Biochemist: The target is an Imm50 family immunity protein from Nibrella. Its site mixes strand backbone that needs hydrogen-bond partners with greasy side chains that need cover from water. How does a 68-residue minibinder satisfy both?

Target: MWHQLAKNPEVMKDVFRDETPSLEGVTLHKVAYVFNEYTDVLLTVNLPNYPQNPPGKWADREYNTVQVTLRLVGVLSTGLTAFGPSERINIKIDDKQNYLMLQATSDIVNFSVKFKWLYISAVTGMQQATTAA

Starting binder: QFIELGGRLSNLEVDPEKLELYVDFSSKDPDAEFTGFNIEGPDVVFTFEDGSTVRYTREEMRELIARQ

Predicted structure:
């Protein structure tokens, strides 16, 4: 369960309860690099699944999408081949003992980050437009 | 506001107060020539579509961003 690698995994449990939210097939909205005391990467993604038992404060909002911002703190290195269409990206996060490794891939995107600590800095509900007739 | 890197206009937007460089895919679908951004120890290396690179230290990058 990828969110157990975060320093604050409870924020995902507050939304998804006992579900395991998937990072396969996400939509990538933003990539940010922050150059403060540490170099951090922020990834803002829309998850492929909406929780079965959403938070009570979301109940009246007609949300259908969860957006998450991942903060990759203390970046040691990155590798990027290309960015392109930002849909259907598969994200894997592995614990390598001395660092974490995030890999985001699709047919045309190949992005990797080695970093020290994972935080989930935002979890928000929203309504995405559907192709409704 | 897009940042210039080594005299080239990039597709990276900048927030000087946050010391942040970013690409926002939700507002537009820019066909950017920017192809890579690597952190290699103390250095930040930008790689463009033509294979050329521009290199800064992390401290130089912070100072460049802050001046925007």
């Amino acid at each position: 369960m990828w969110h157990q690698l975060a320093k604050n995994p409870e924020v995902m449990k507050d939304v998804f309860r006992d579900e395991t939210p998937s990072l396969e097939g996400v939509t990538l909205h933003k990539v940010a690099y922050v150059f403060n005391e540490y170099t951090d990467v922020l990834l803002t993604v829309n998850l492929p699944n909406y929780p079965q038992n959403p938070p009570g404060k979301w109940a009246d909002r007609e949300y259908n999408t969860v957006q998450v911002t991942l903060r990759l703190v203390g970046v040691l290195s990155t590798g990027l081949t290309a960015f392109g269409p930002s849909e259907r990206i598969n994200i894997k996060i592995d614990d390598k003992q001395n660092y974490l490794m995030l890999q985001a891939t699709s047919d045309i995107v190949n992005f990797s980050v080695k970093f020290k600590w994972l935080y989930i800095s935002a979890v928000t509900g929203m309504q995405q437009a559907t192709t409704a007739a | 506001q897009f940042i210039e890197l080594g005299g080239r206009l990039s597709n990276l937007e900048v927030d000087p107060e946050k010391l942040e460089l970013y690409v926002d895919f939700s507002s537009k679908d820019p066909d950017a020539e920017f192809t890579g951004f690597n952190i290699e120890g103390p250095d930040v290396v930008f790689t463009f579509e033509d294979g050329s690179t521009v290199r800064y230290t992390r401290e130089e990058m912070r100072e460049l961003i802050a001046r925007q």

Structural biologist: We can judge each step against the parent sequence, the best design up to that point. All structures and binding outcomes here are computed, not measured.

Biochemist: Binder Y22 rests on target K30 and A32, while G36 grazes target L80. Does Y22->L/G36->V hurt or help binding?

Structural biologist: It hurts predicted binding, so the parent sequence stays. L22 keeps the same partners and V36 reaches target T81, but binder F34 leaves target L80. The added bulk at 36 may disturb its neighbours, though neither replacement is isolated.

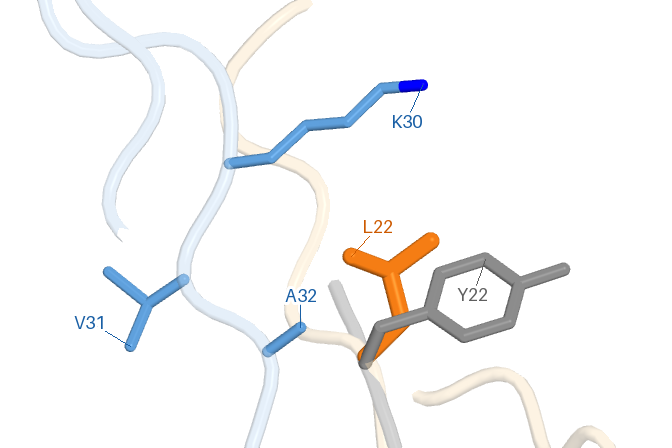
Y22->L beside target K30, V31 and A32, with the old side chain gray, the new one orange and target residues blue. Each close-up shows one of several predicted models, with close polar atoms joined by dashes; the description keeps to bonds found in a majority of the models.

Biochemist: Binder F34 touches target L80. F37 lies against target Y33 and F35, its backbone bonded to T78. Is binding diminished in F34->L/F37->M?

Structural biologist: No, it is predicted to be enhanced, and this becomes the parent sequence. L34 has no stable contact, while M37 keeps target Y33 and forms a backbone hydrogen bond with L80. Flexible methionine may let the strands pair more comfortably, but either replacement could contribute.

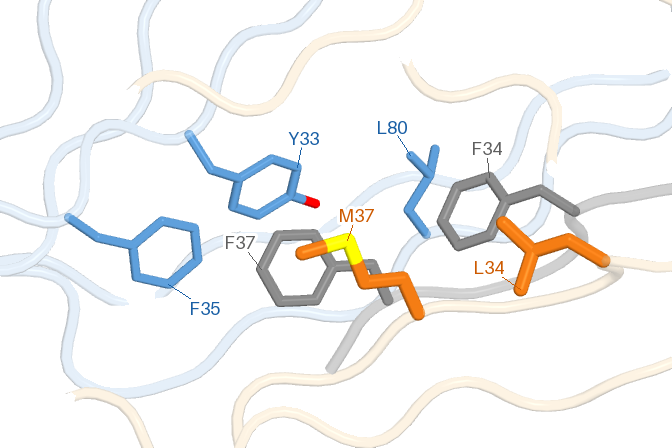
F34->L/F37->M with target Y33, F35 and L80.

Biochemist: Binder K18 brushes target V34. R62 leans on target F35 and bonds to the backbone of F35 and N36. True or false: K18->N/R62->K would cost some binding.

Structural biologist: False; predicted binding is retained, and the parent sequence stands. N18 remains peripheral, and K62 touches target F35 without the hydrogen bonds. Binder R58 picks up the target N36 backbone, perhaps compensating.

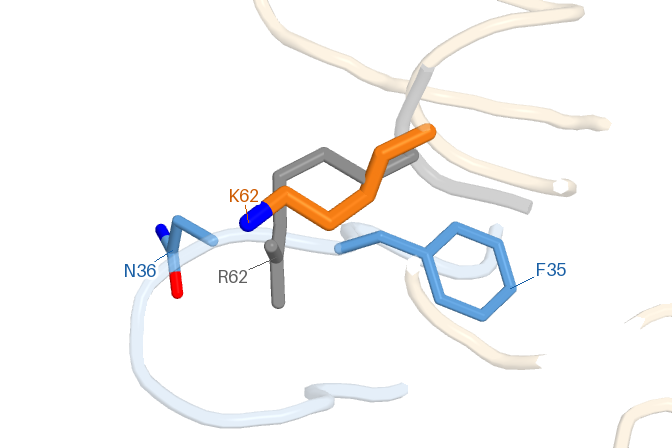
R62->K beside target F35 and N36.

Biochemist: Binder E20 makes a salt bridge with target K30 and touches A32, while R58 hydrogen-bonds to target T39. Can E20->R/R58->Y be regarded as beneficial?

Structural biologist: No, it is computed to be strongly detrimental, with no reliable placement of the binder. Charge reversal beside a lysine is a plausible cause, although the rigid tyrosine could also fit poorly.

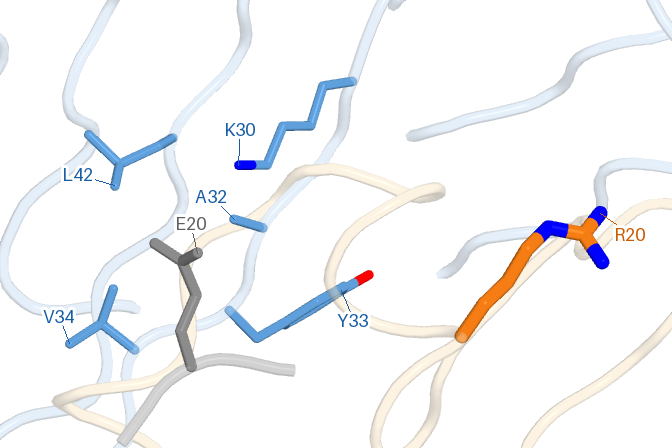
E20->R laid onto the earlier pose, with target K30, A32, Y33, V34 and L42.

Biochemist: Binder F25 contacts target L28, H29 and V31, and M61 contacts target F35. Does F25->Y/M61->I hurt or help?

Structural biologist: Neither, in the prediction, so the pair is not kept. Y25 preserves the backbone bond to target H29 and reaches the target loop from F83 to S86, while I61 still covers target F35. Both seem to conserve the necessary chemistry.

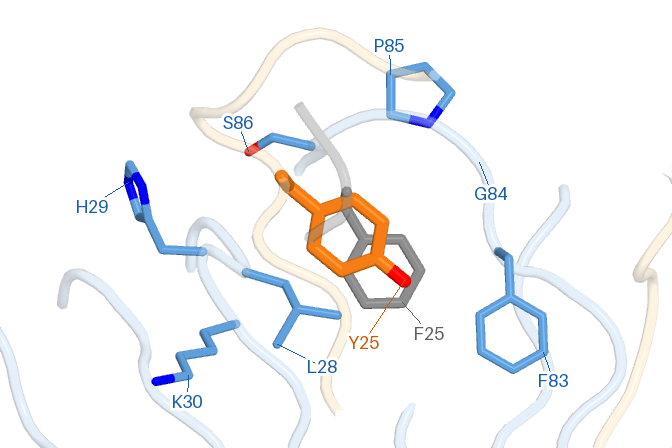
F25->Y among target L28, H29, K30 and F83 through S86.

Biochemist: Binder Y22 lies over target K30 and A32, and R58 bonds to target T39. Is binding diminished in Y22->V/R58->Q?

Structural biologist: No, modelled binding is about level, and the parent sequence stays. Both new residues keep those contacts, suggesting that neither the ring at 22 nor the charge at 58 is essential.

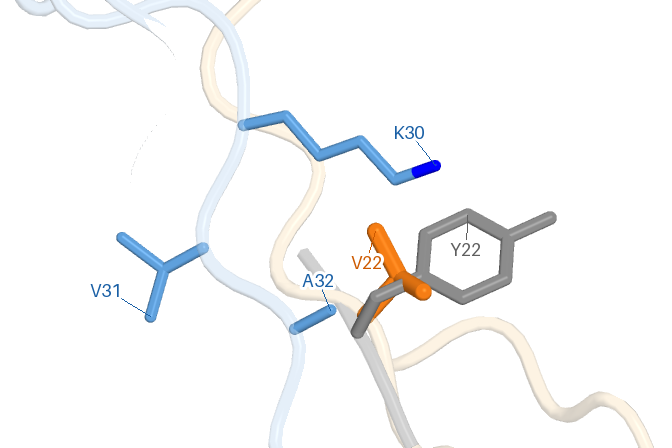
Y22->V beside target K30, V31 and A32.

Biochemist: Binder L21 pairs its backbone with target Y33 and touches F35. K28 meets target F83 and G84. True or false: L21->A/K28->S would cost binding.

Structural biologist: False; expected binding holds, with no gain to carry forward. A21 loses target F35 and S28 has no lasting contact, but the backbone bond to target Y33 survives. That pairing may matter more than the leucine's bulk.

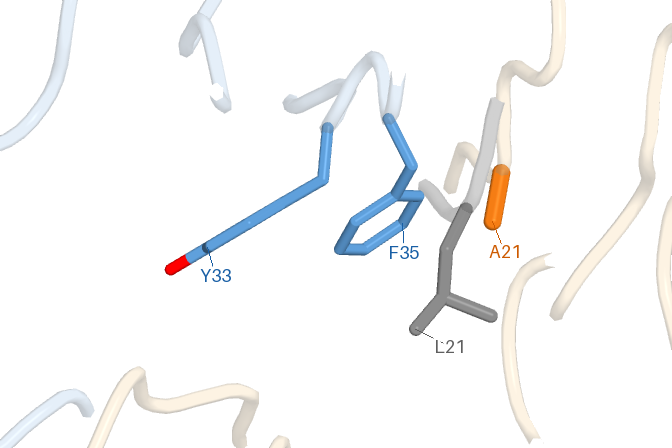
L21->A with target Y33 and F35.

Biochemist: Take binder L21 again, against target Y33 and F35, along with G41, which skims target L76. Is L21->N/G41->A beneficial?

Structural biologist: No, it is predicted to be highly detrimental, leaving no trustworthy pose. Asparagine may be too polar beside those rings, or the binder loop may need glycine's backbone freedom at 41.

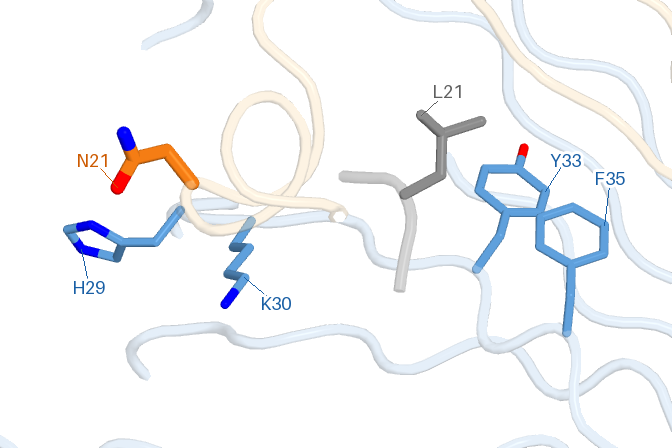
L21->N laid onto the earlier pose, with target H29, K30, Y33 and F35.

Biochemist: Binder N11 has no persistent target contact, and N38 only grazes target T78, G79 and L80. Does N11->P/N38->S hurt or help?

Structural biologist: It helps predicted binding, and both replacements enter the parent sequence. P11 meets target F83, while S38 stays marginal. Binder R58 gains bonds to the backbone of target N36, E37 and Y38. Proline may stiffen its loop and offer a nonpolar face, though its share cannot be separated from serine's.

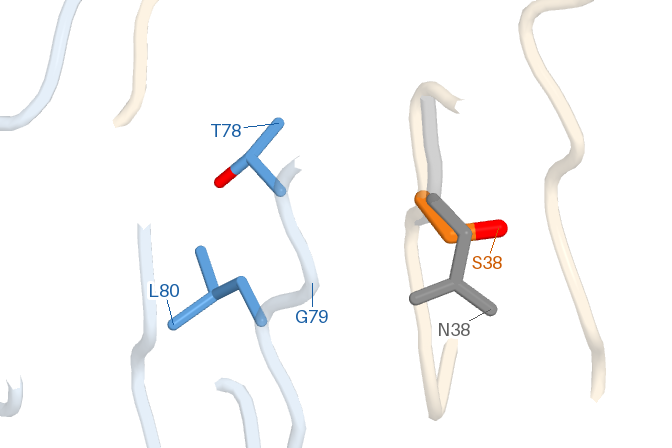
N38->S near target T78, G79 and L80.

Biochemist: Binder P11 now sits on target F83, and F25 spans target L28 through V31. Is binding diminished in P11->L/F25->K?

Structural biologist: Yes, the modelled binding is diminished, so neither is kept. L11 loses target F83, and K25 holds only target H29. Lysine probably cannot replace a ring's broad packing surface, and losing proline may add to the cost.

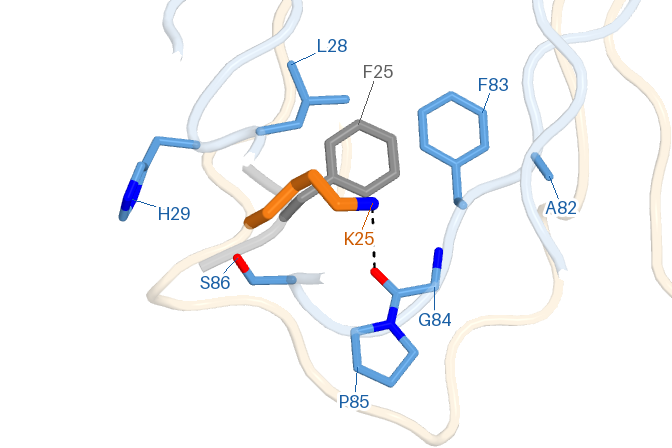
F25->K with target L28, H29 and A82 through S86.

Biochemist: Binder L19 and L21 pair with the backbone of target F35 and Y33, respectively, and both touch F35. True or false: L19->I/L21->V would cost binding.

Structural biologist: True; much of the predicted binding is lost, and no dependable pose remains. Both new side chains branch next to the backbone, so shape may be the trouble, but there are no contacts to confirm that.

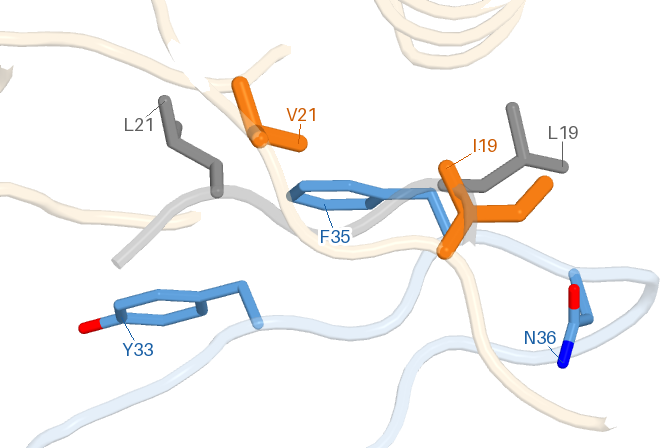
L19->I/L21->V with target Y33, F35 and N36.

Biochemist: Binder K18 lightly touches target V34 and N36, while R62 covers target F35 and bonds to its backbone. Can K18->Y/R62->N be considered beneficial?

Structural biologist: No, the computed effect is severely detrimental, and the binder's position is uncertain. Since lysine is tolerated at 62, asparagine may be too short to cover the ring. The tyrosine could also be responsible.

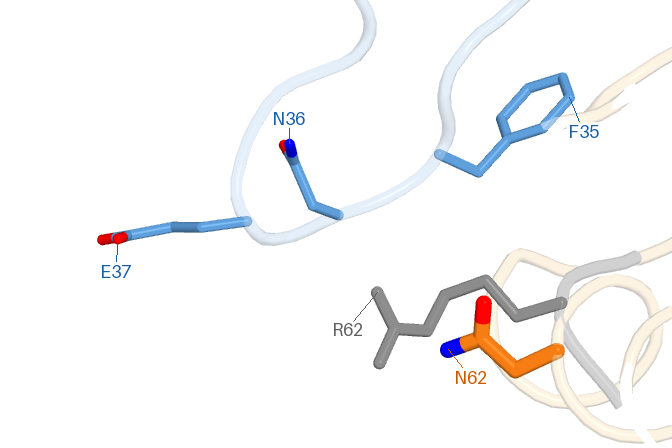
R62->N near target F35, N36 and E37.

Biochemist: Binder L19 pairs with target F35. V23 pairs with target V31 and also touches F83. Does L19->F/V23->Q hurt or help?

Structural biologist: It hurts greatly in the prediction. The binder shifts, neither new residue holds a contact, and binder P11 and L12 leave target F83. A bulky ring at 19 or a polar amide at 23 may disrupt the strand pairing.

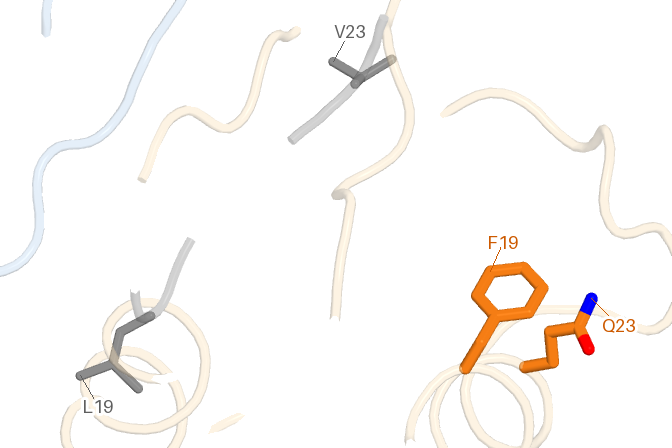
L19->F/V23->Q with the old binder laid onto the new pose and no target residue close enough to draw.

Biochemist: Binder V23 rests on target V31 and F83, and S38 skims target T78 and G79. Is binding diminished in V23->L/S38->Q?

Structural biologist: No, it is expected to be undiminished, and the parent sequence stays. L23 keeps target F83 and the backbone bond to V31, while Q38 remains peripheral. Position 23 apparently accepts a larger aliphatic group.

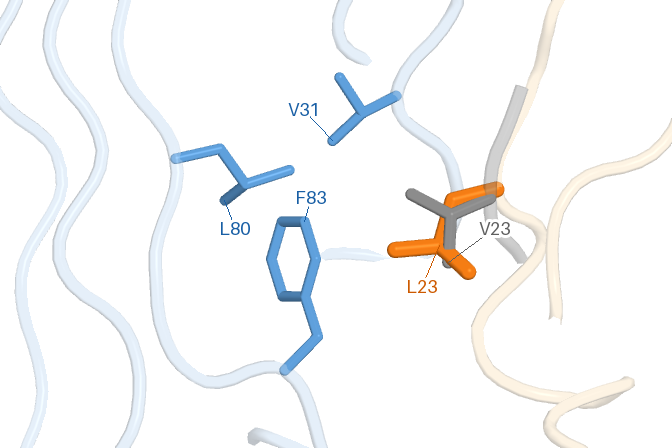
V23->L beside target V31, L80 and F83.

Biochemist: Binder F25 covers target L28 through V31, with S38 still just reaching target T78 and G79. True or false: F25->V/S38->Q would cost binding.

Structural biologist: True; the predicted loss is large, with no credible pose. Q38 is tolerated in the previous step, which points to valine, probably too short to fill the ring's place.

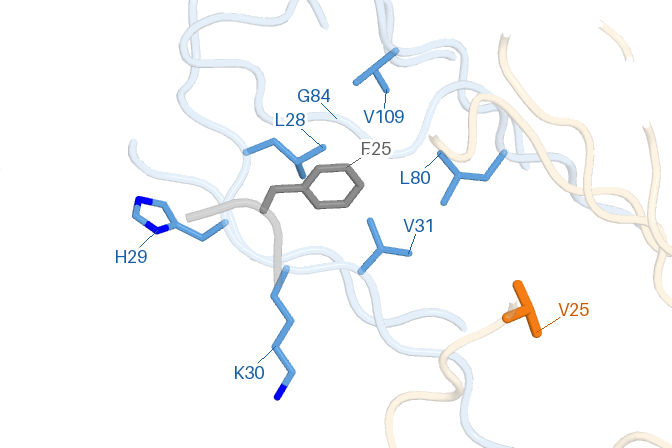
F25->V laid onto the earlier pose, with target L28 through V31, L80, G84 and V109.

Biochemist: Binder S26 brushes target H29, and I39 lies against target T78, pairing with its backbone. Is S26->L/I39->L beneficial?

Structural biologist: No, it is modelled as very detrimental, and the binder cannot be placed reliably. Isoleucine may support the strand better, or leucine may crowd the loop at 26. The contacts do not settle it.

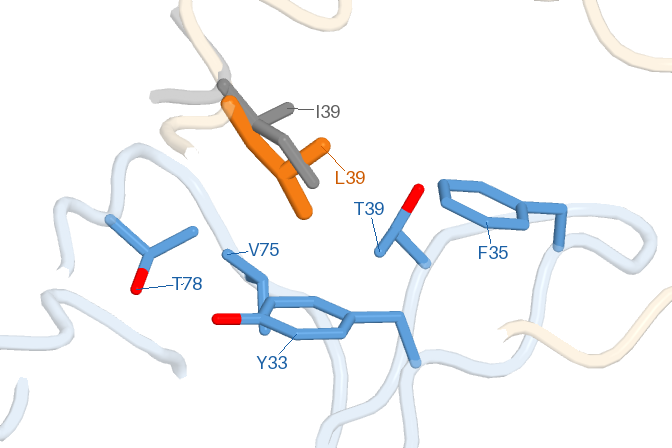
I39->L with target Y33, F35, T39, V75 and T78.

Biochemist: Binder F25 sits across target L28 through V31, and D29 grazes target F83. Does F25->H/D29->N hurt or help?

Structural biologist: It hurts predicted binding badly, and no convincing pose emerges. Histidine is smaller and more polar than phenylalanine or tyrosine, which may suit this patch poorly. Removing the charge at 29 could matter too.

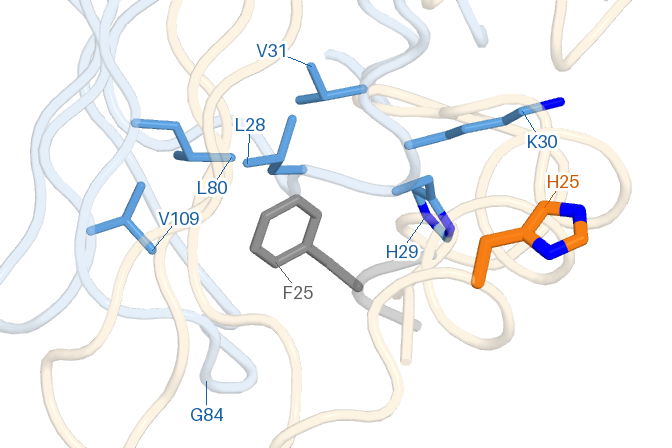
F25->H laid onto the earlier pose, with target L28 through V31, L80, G84 and V109.

Biochemist: Binder L19 meets target F35 through both packing and a backbone bond. G36 scarcely reaches target L80, T81 and F83. Is binding diminished in L19->G/G36->A?

Structural biologist: No, it is enhanced in the prediction, and both replacements are kept. G19 gives up target F35, and A36 remains marginal. Binder R58 now lies on target F35, losing its bonds to Y38 and T39, while binder M37 gains target F83. This repacking may outweigh the losses, though neither replacement can be credited alone.

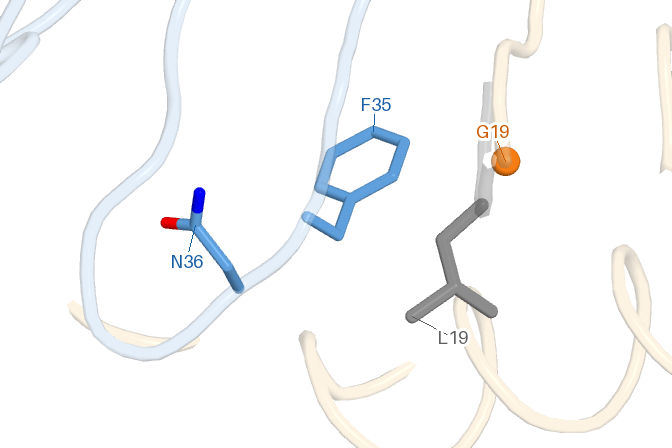
L19->G beside target F35 and N36.

Biochemist: Which design comes out best overall?

Structural biologist: The one carrying N11->P/L19->G/F34->L/G36->A/F37->M/N38->S. Its predicted binding is far better than the starting binder's, and its interface is modelled with confidence.

Final binder: QFIELGGRLSPLEVDPEKGELYVDFSSKDPDAELTAMSIEGPDVVFTFEDGSTVRYTREEMRELIARQ

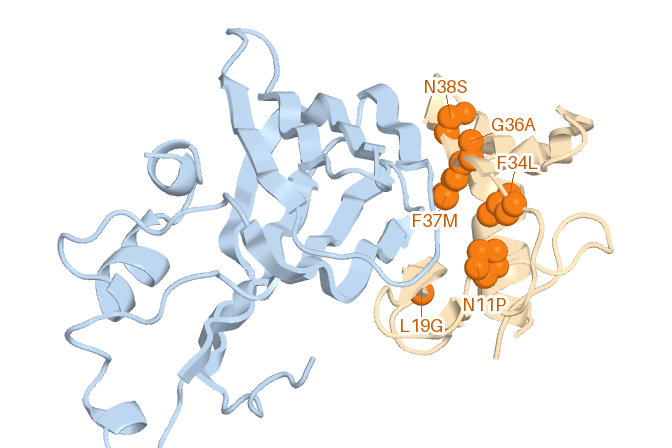
The final complex, with the target pale blue, the binder pale orange and side chains that differ from the start as orange spheres.

Biochemist: So what does this target want from a binder?

Structural biologist: The predictions favor backbone pairing along two strands: binder 21, 23 and 25 with target Y33, V31 and H29, and binder 37 and 39 with target L80 and T78. They also favor cover for two target rings. Binder L21, I39, V44, R58, M61, R62 and I65 surround target F35, while binder P11, L12, V23, L34 and M37 surround target F83.

On the binder, they favor phenylalanine or tyrosine at 25, valine or leucine at 23, methionine at 37 and isoleucine at 39. Glutamate at 20 complements target K30, and long hydrogen-bond donors suit 58 and 62. Positions 38 and 61 look more forgiving, and 19 needs no side chain when paired with A36.

The warnings are less certain because the replacements come in pairs. The predictions disfavor lysine, valine or histidine at 25, amides at 21 or 23, a positive charge at 20 and a short residue at 62. Even swaps that preserve hydrophobicity at 19, 21 and 39 accompany large predicted losses, so shape deserves as much care as polarity.